Point mutations in a minibinder against a Bacillaceae DUF2487 domain-containing protein

The target was a DUF2487 domain-containing protein from Bacillaceae.

Target sequence: MKWVPQDIDMYLQAKEYVDTAVLPLLPVSFDEDMKQTASMTEFITILSIQLERQLKGRLLLLPGFSYLKSVEEDKLVEHLKVWETKILQKGFKHVFYVTSDSQWKTRENDLNGPLIWLPSLPLENMDEQYKTSILEEQVKQLLNIFIQKWRENEEM

Starting minibinder sequence: NNSLKEEMRQVFERFFQSALEKGDDALAAFYLSLMKVVFGNEDMDEEAIKQIIAIMKSAYEQGQAQ

This is the structural model for those sequences.
């Protein structure tokens, strides 16, 4: 389910089956890495939408958490914890974070939900005849990682 | 091109093993997905194979930047 009114109507009728929130983490920079943060955002946005299509009915894909990369990491983590607390209070059993920004790899222990880091693909530079196949395989592998994370959380 | 595909296979094995040793399942899966596409496309030209090698090297470097 996506963040659109029609899907929210379905979610409200089926809350017990939609137990997972997915929050993409989307960097913005106005410095020398501006294009790189746009590439990360493009990749994670596309990947998250395609993942939601594969997992029909168990997850709610939230709007991306957009942030300025120049903001202090502790402030970003503090703000993200506010989101996490609200999502869990609303009755979601799982919160998954998906990002290509490697700064989050050292902060995953500050969050209760799993953080899944993936290297970004340079989609703008890739050969069109292979781009779709590579994205499809990335979605399949990310799906397997989600299934593994769900299994690990249930064992706790 | 057998020589270029052999280079790619060696790069994959090194980076995939490194990710497994670190317990980085998402990064390991990233490398595996690239190899599945290459072996599913026997007619992939040299420029496309070079791009895949560059993507794997970039991903390895991104995984080191922590």
């Amino acid at each position: 389910m996506k963040w659109v009114p029609q899907d929210i109507d379905m979610y409200l009728q089926a809350k017990e089956y939609v137990d997972t929130a997915v929050l993409p983490l989307l960097p913005v920079s106005f410095d020398e890495d501006m294009k790189q943060t746009a590439s990360m955002t493009e990749f994670i946005t596309i990947l998250s939408i395609q993942l939601e299509r594969q997992l029909k009915g168990r997850l709610l894909l939230l709007p991306g958490f957009s942030y300025l990369k120049s903001v202090e990491e502790d402030k970003l983590v503090e703000h993200l914890k506010v989101w996490e607390t609200k999502i869990l209070q609303k009755g979601f059993k799982h919160v998954f974070y998906v990002t290509s920004d490697s700064q989050w790899k050292t902060r995953e222990n500050d969050l209760n939900g799993p953080l899944i880091w993936l290297p970004s693909l340079p989609l703008e530079n890739m050969d069109e005849q292979y781009k779709t196949s590579i994205l499809e395989e990335q979605v399949k592998q990310l799906l397997n990682i989600f299934i593994q994370k769900w299994r690990e959380n249930e064992e706790m | 091109n057998n020589s270029l595909k052999e280079e790619m296979r060696q790069v994959f094995e090194r980076f995939f093993q490194s990710a497994l040793e670190k317990g980085d399942d998402a990064l390991a899966a990233f490398y595996l997905s690239l190899m599945k596409v290459v072996f599913g496309n026997e007619d992939m030209d040299e420029e496309a194979i070079k791009q895949i090698i560059a993507i794997m090297k970039s991903a390895y470097e991104q995984g080191q930047a922590q």

All structures and binding outcomes described here came from predictions of the interface, and none was tested experimentally.

The first mutant, S33F in helix 2 of the binder, had lower computed binding than the starting design. Serine had hydrogen-bonded to target Q138, whereas phenylalanine lay across target S133, I134 and E137 without that bond. The salt bridge from binder D24 to target K105 was also lost, suggesting that the bulky ring shifted the binder's seating.

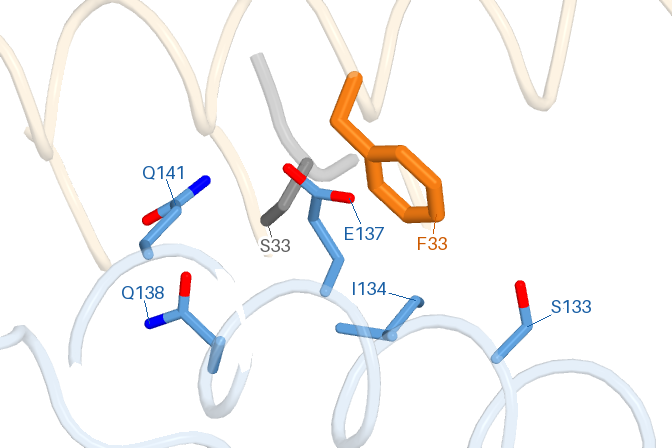
S33F with the old side chain in gray, the new one in orange, and target S133, I134, E137, Q138 and Q141 in blue. In every panel, a dashed line is a polar contact in that particular model; the discussion ignores those that don't recur across predictions.

A29L, also in helix 2, left predicted affinity about the same. Leucine touched target Q141 just as alanine had, so the larger side chain found no new partner.

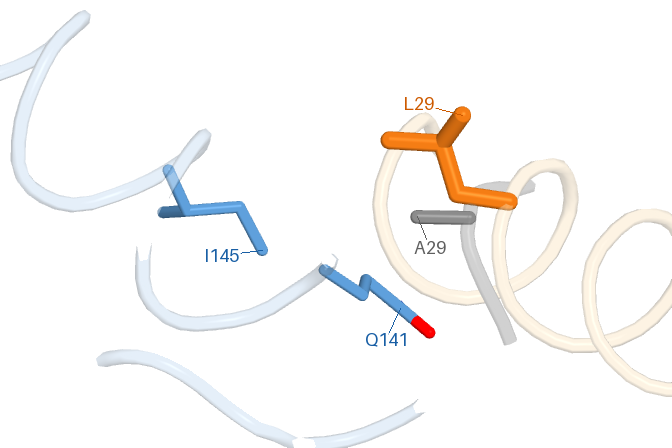
A29L beside target Q141 and I145.

Computed binding was similarly unchanged by A26H. Alanine, early in helix 2, had only grazed target I116, W117, L118 and I145. Histidine rested against I145, with no evident benefit.

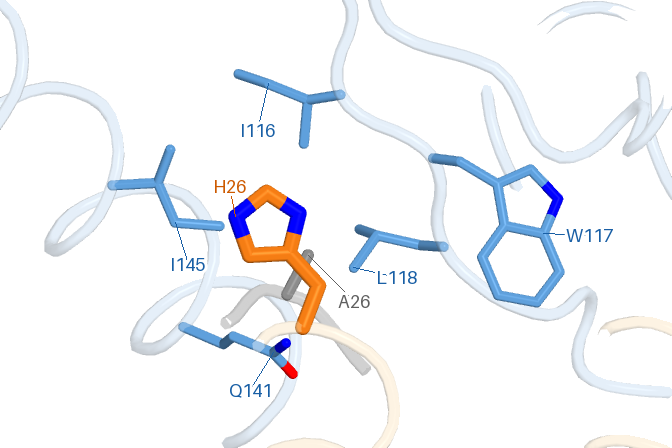
A26H with target I116, W117, L118, Q141 and I145.

In helix 3, Q51E made little difference to predicted affinity, and the starting design remained the best design so far. Glutamine had hydrogen-bonded to the backbone of target N125, while glutamate bonded to that of M126. Both leaned on M126, so one backbone interaction appeared to substitute for another.

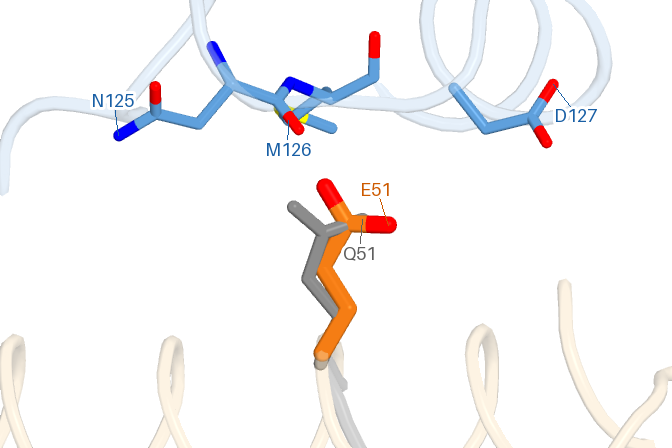
Q51E near target N125, M126 and D127.

Predicted affinity increased with F30W in helix 2. Phenylalanine had sat against target P119, L121 and Q138. Tryptophan kept these contacts, reached L118 and hydrogen-bonded to the P119 backbone, while its own backbone bonded to Q138. Binder A26 and A29 also settled against target I145. The indole ring offers more surface than phenylalanine and an NH donor, which probably suited this loop of nonpolar side chains and accessible backbone. The mutant became the best design so far.

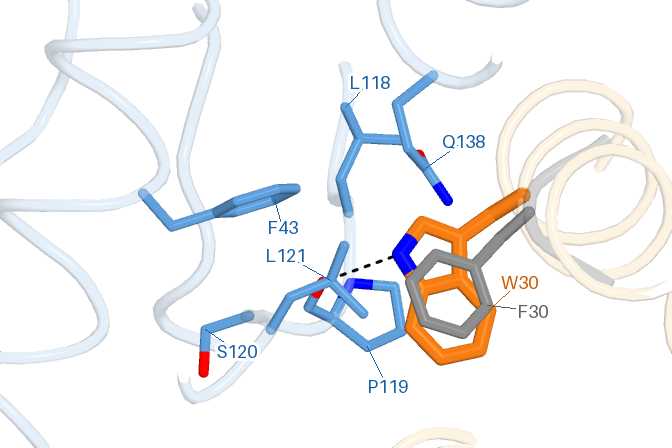
F30W among target F43, L118, P119, S120, L121 and Q138.

On that background, L34M in helix 2 sent computed binding sharply down. Leucine had only brushed target L121, I134 and Q138. Methionine engaged I134, but binder W30 lost its backbone hydrogen bond to target Q138, binder S33 its packing against Q138, and binder A29 its contact with target I145. The longer, flexible side chain may have unsettled its neighbors, and leucine was retained.

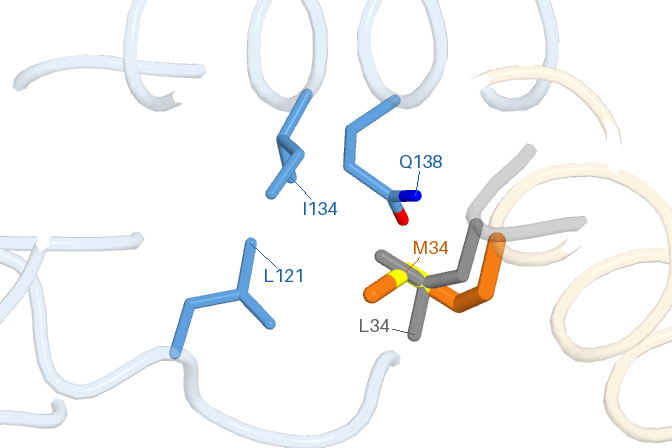
L34M with target L121, I134 and Q138.

A59G in helix 3 raised predicted affinity and was carried forward with F30W. Alanine had rested on target P119, whereas glycine hardly reached P119 or W117. Meanwhile, binder Q51 gained a hydrogen bond to the backbone of target D127, and binder I55 and Q62 gained contacts with target M126 and P119, respectively. Although glycine usually destabilizes helices, removing the methyl group may have let this one sit closer to the target loop.

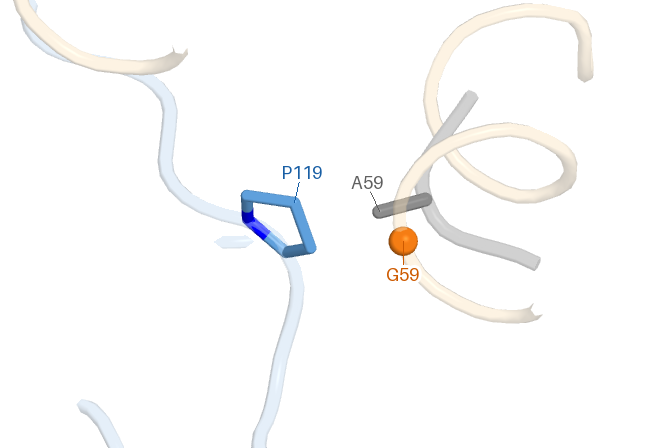
A59G next to target P119.

At the binder's C-terminus, Q66L decreased predicted affinity and was not kept. Glutamine had made only glancing contact with target S102, Q103 and T106. Leucine lay against S102 and Q103, polar residues that probably offered little to a hydrophobic side chain. The distant salt bridge from binder K36 to target E137 also disappeared.

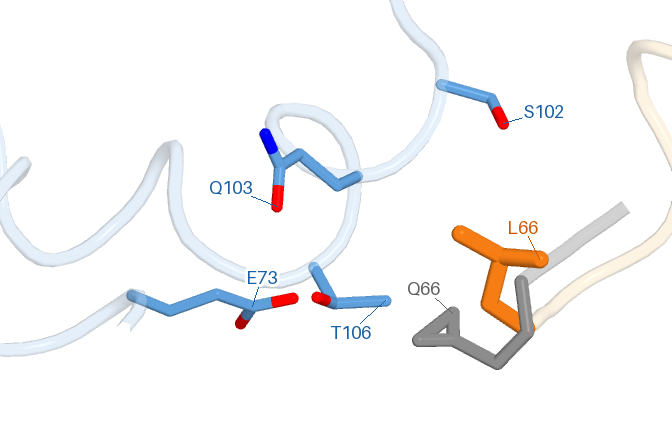
Q66L with target E73, S102, Q103 and T106.

Computed binding held steady with L34F, which was not adopted. Phenylalanine turned leucine's light contacts with target L121 and I134 into firmer ones. Binder Q51 and I52 gained interactions with target Y130 while binder N41 lost its own, so gains and losses may have cancelled.

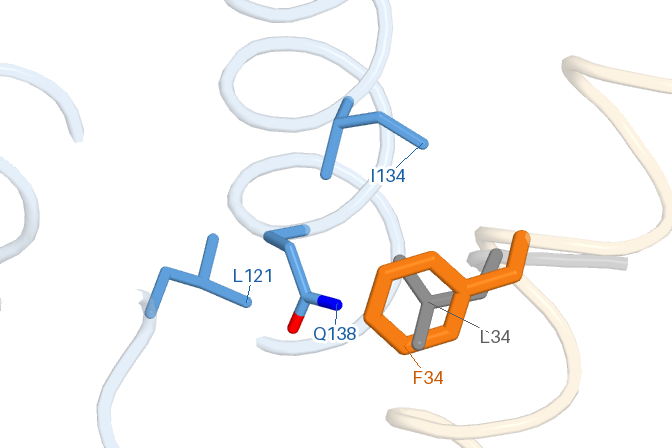
L34F beside target L121, I134 and Q138.

With S33A, computed binding went up, and the mutation joined F30W and A59G in the best design so far. Alanine gave up serine's hydrogen bond to target Q138 but stayed against E137 and Q138 and added Q141. Binder V37 gained contact with target E137, although binder K36 lost its salt bridge to that residue. A small side chain with high helix propensity apparently suited this close approach to the target helix better than a hydroxyl did.

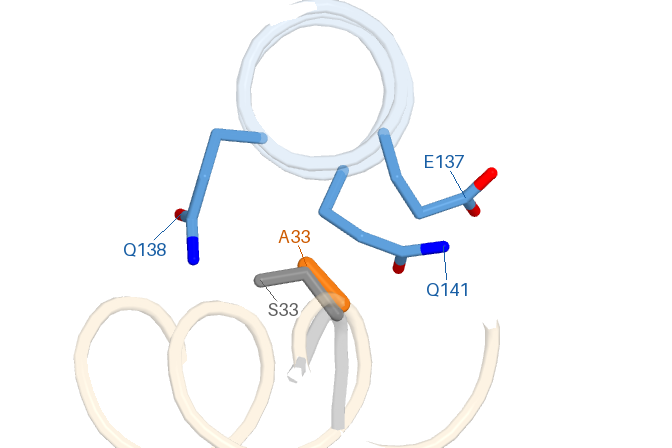
S33A facing target E137, Q138 and Q141.

L34F was tried again with A33 in place, and predicted affinity again stayed level. The ring met target L121 and I134, where leucine had only skimmed I134 and Q138. Contacts around target Y130 were redistributed much as before, and binder A33 lost touch with target Q141. Leucine remained.

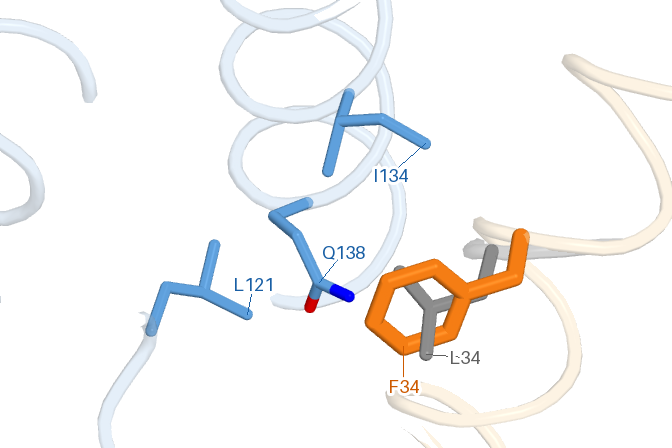
L34F in the A33 background, with target L121, I134 and Q138.

N41H, in the loop after helix 2, had no appreciable effect on computed binding and was left out. Histidine preserved asparagine's contact with target Y130 and added packing and a hydrogen bond at S133. Binder I55 parted from target M126, which possibly offset the gain.

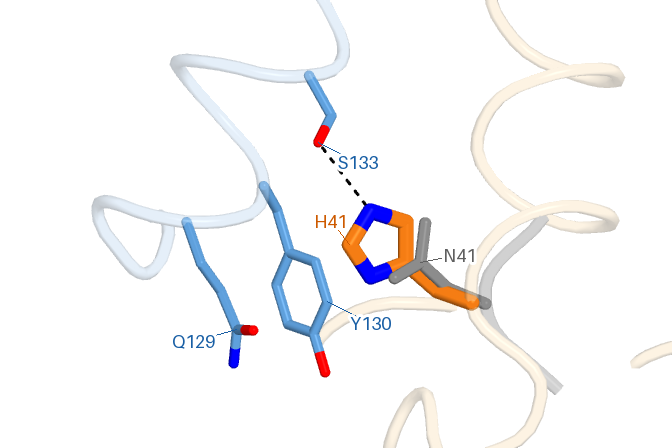
N41H near target Q129, Y130 and S133.

At the end of helix 2, G40K gave about the same predicted affinity as the best design so far and did not replace it. Glycine had no consistent partner on the target. Lysine formed a salt bridge with target E137 but also approached target K140, whose positive charge may have countered the attraction.

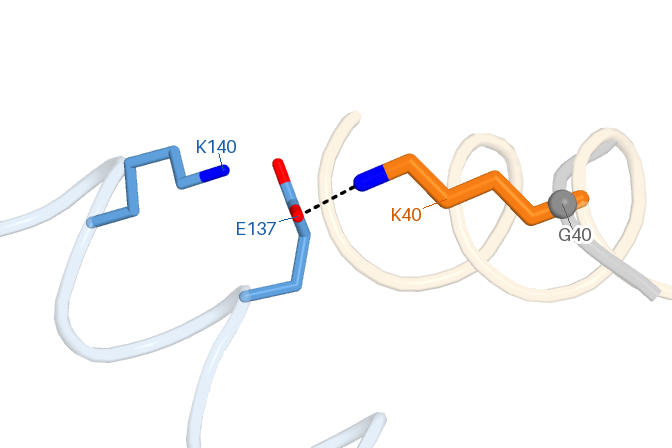
G40K with target E137 and K140.

A33M caused a large decrease in predicted affinity and was discarded. Methionine retained alanine's contacts with target E137 and Q138 but not Q141. Despite some new polar interactions nearby, binder D25 lost its hydrogen bond to target Q148, and binder A29 and W30 separated from target I145 and L118, respectively. Together with S33F, this suggested that a large side chain here disturbed the fit along helix 2.

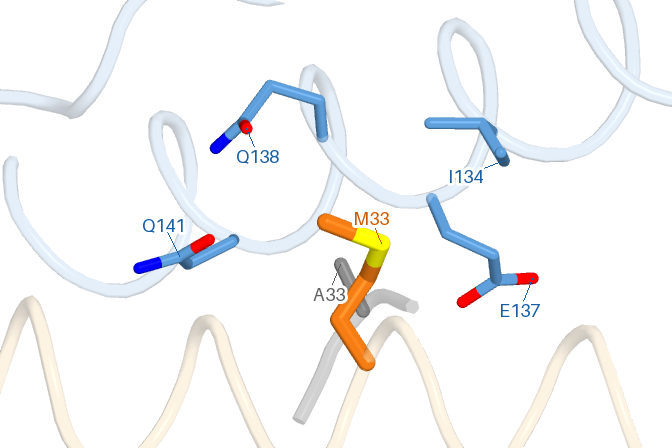
A33M beside target I134, E137, Q138 and Q141.

Computed binding fell steeply with W30S, so tryptophan stayed. Serine still touched target P119 and hydrogen-bonded to Q138, but it lacked the ring's packing against L118, L121 and Q138 and its bond to the P119 backbone. Binder Q51, I55 and Q62 also lost interactions with the target loop, implying that tryptophan helped to seat helix 3 as well.

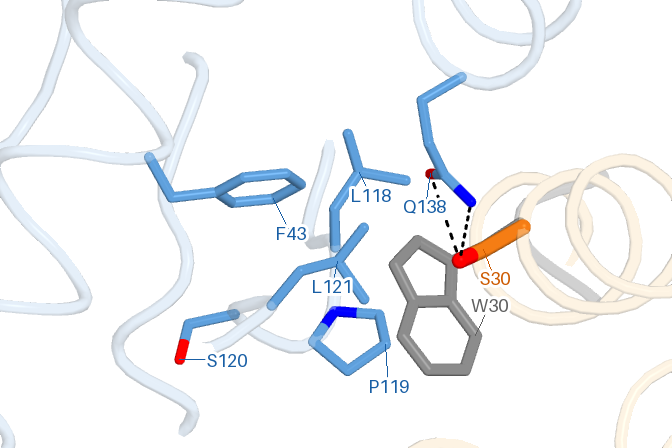
W30S among target F43, L118, P119, S120, L121 and Q138.

G63K, near the end of helix 3, lowered predicted affinity and was not retained. Glycine had lain just within reach of target K105 and W117. Lysine leaned on W117, and although some contacts formed elsewhere, binder Q62 lost a hydrogen bond to target S120 and binder N41 lost contact with target Y130. Added bulk or a positive charge near target K105 may have been responsible, but the contacts did not settle the cause.

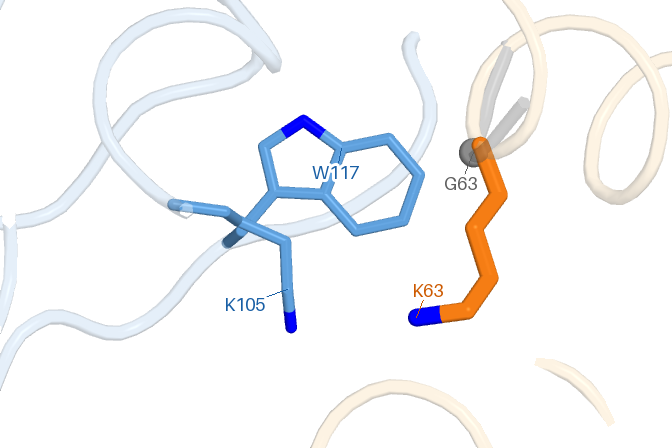
G63K with target K105 and W117.

The best design overall combined F30W, S33A and A59G. Its computed binding was far higher than that of the starting design, and its interface was predicted with confidence.

Final minibinder sequence: NNSLKEEMRQVFERFFQSALEKGDDALAAWYLALMKVVFGNEDMDEEAIKQIIAIMKSGYEQGQAQ

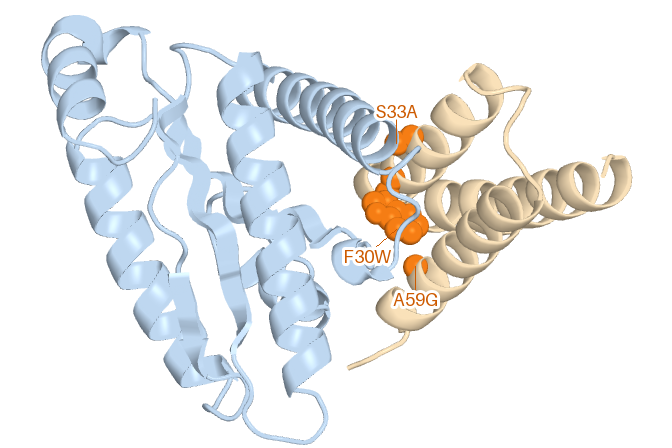
The final complex, with the target in pale blue, the binder in pale orange and the side chains that differ from the start as orange spheres.

Overall, the predictions favored a binder that laid helices 2 and 3 closely against the target's W117 to Y130 stretch and the helix following it. The clearest anchor was tryptophan at binder position 30, which covered target L118, P119 and L121 and hydrogen-bonded to the loop backbone. Small residues were favored at the apparent points of close approach, with alanine at binder position 33 and glycine at 59. In the final model, nonpolar binder residues A26, L27, A29, V37, M44, A48 and I55 supplied further packing. Binder D24 paired with target K105, binder D25 bonded to target Q148, and binder Q51 and Q62 bonded to the target backbone, although most of these supporting positions were never varied.

The predictions disfavored serine at binder position 30, bulky residues at 33, methionine at 34 (where leucine and phenylalanine were comparable), lysine at 63 and leucine at 66. Larger side chains at 26, 29, 40 and 41 were tolerated but did not increase predicted affinity, even when they added a hydrogen bond or a salt bridge.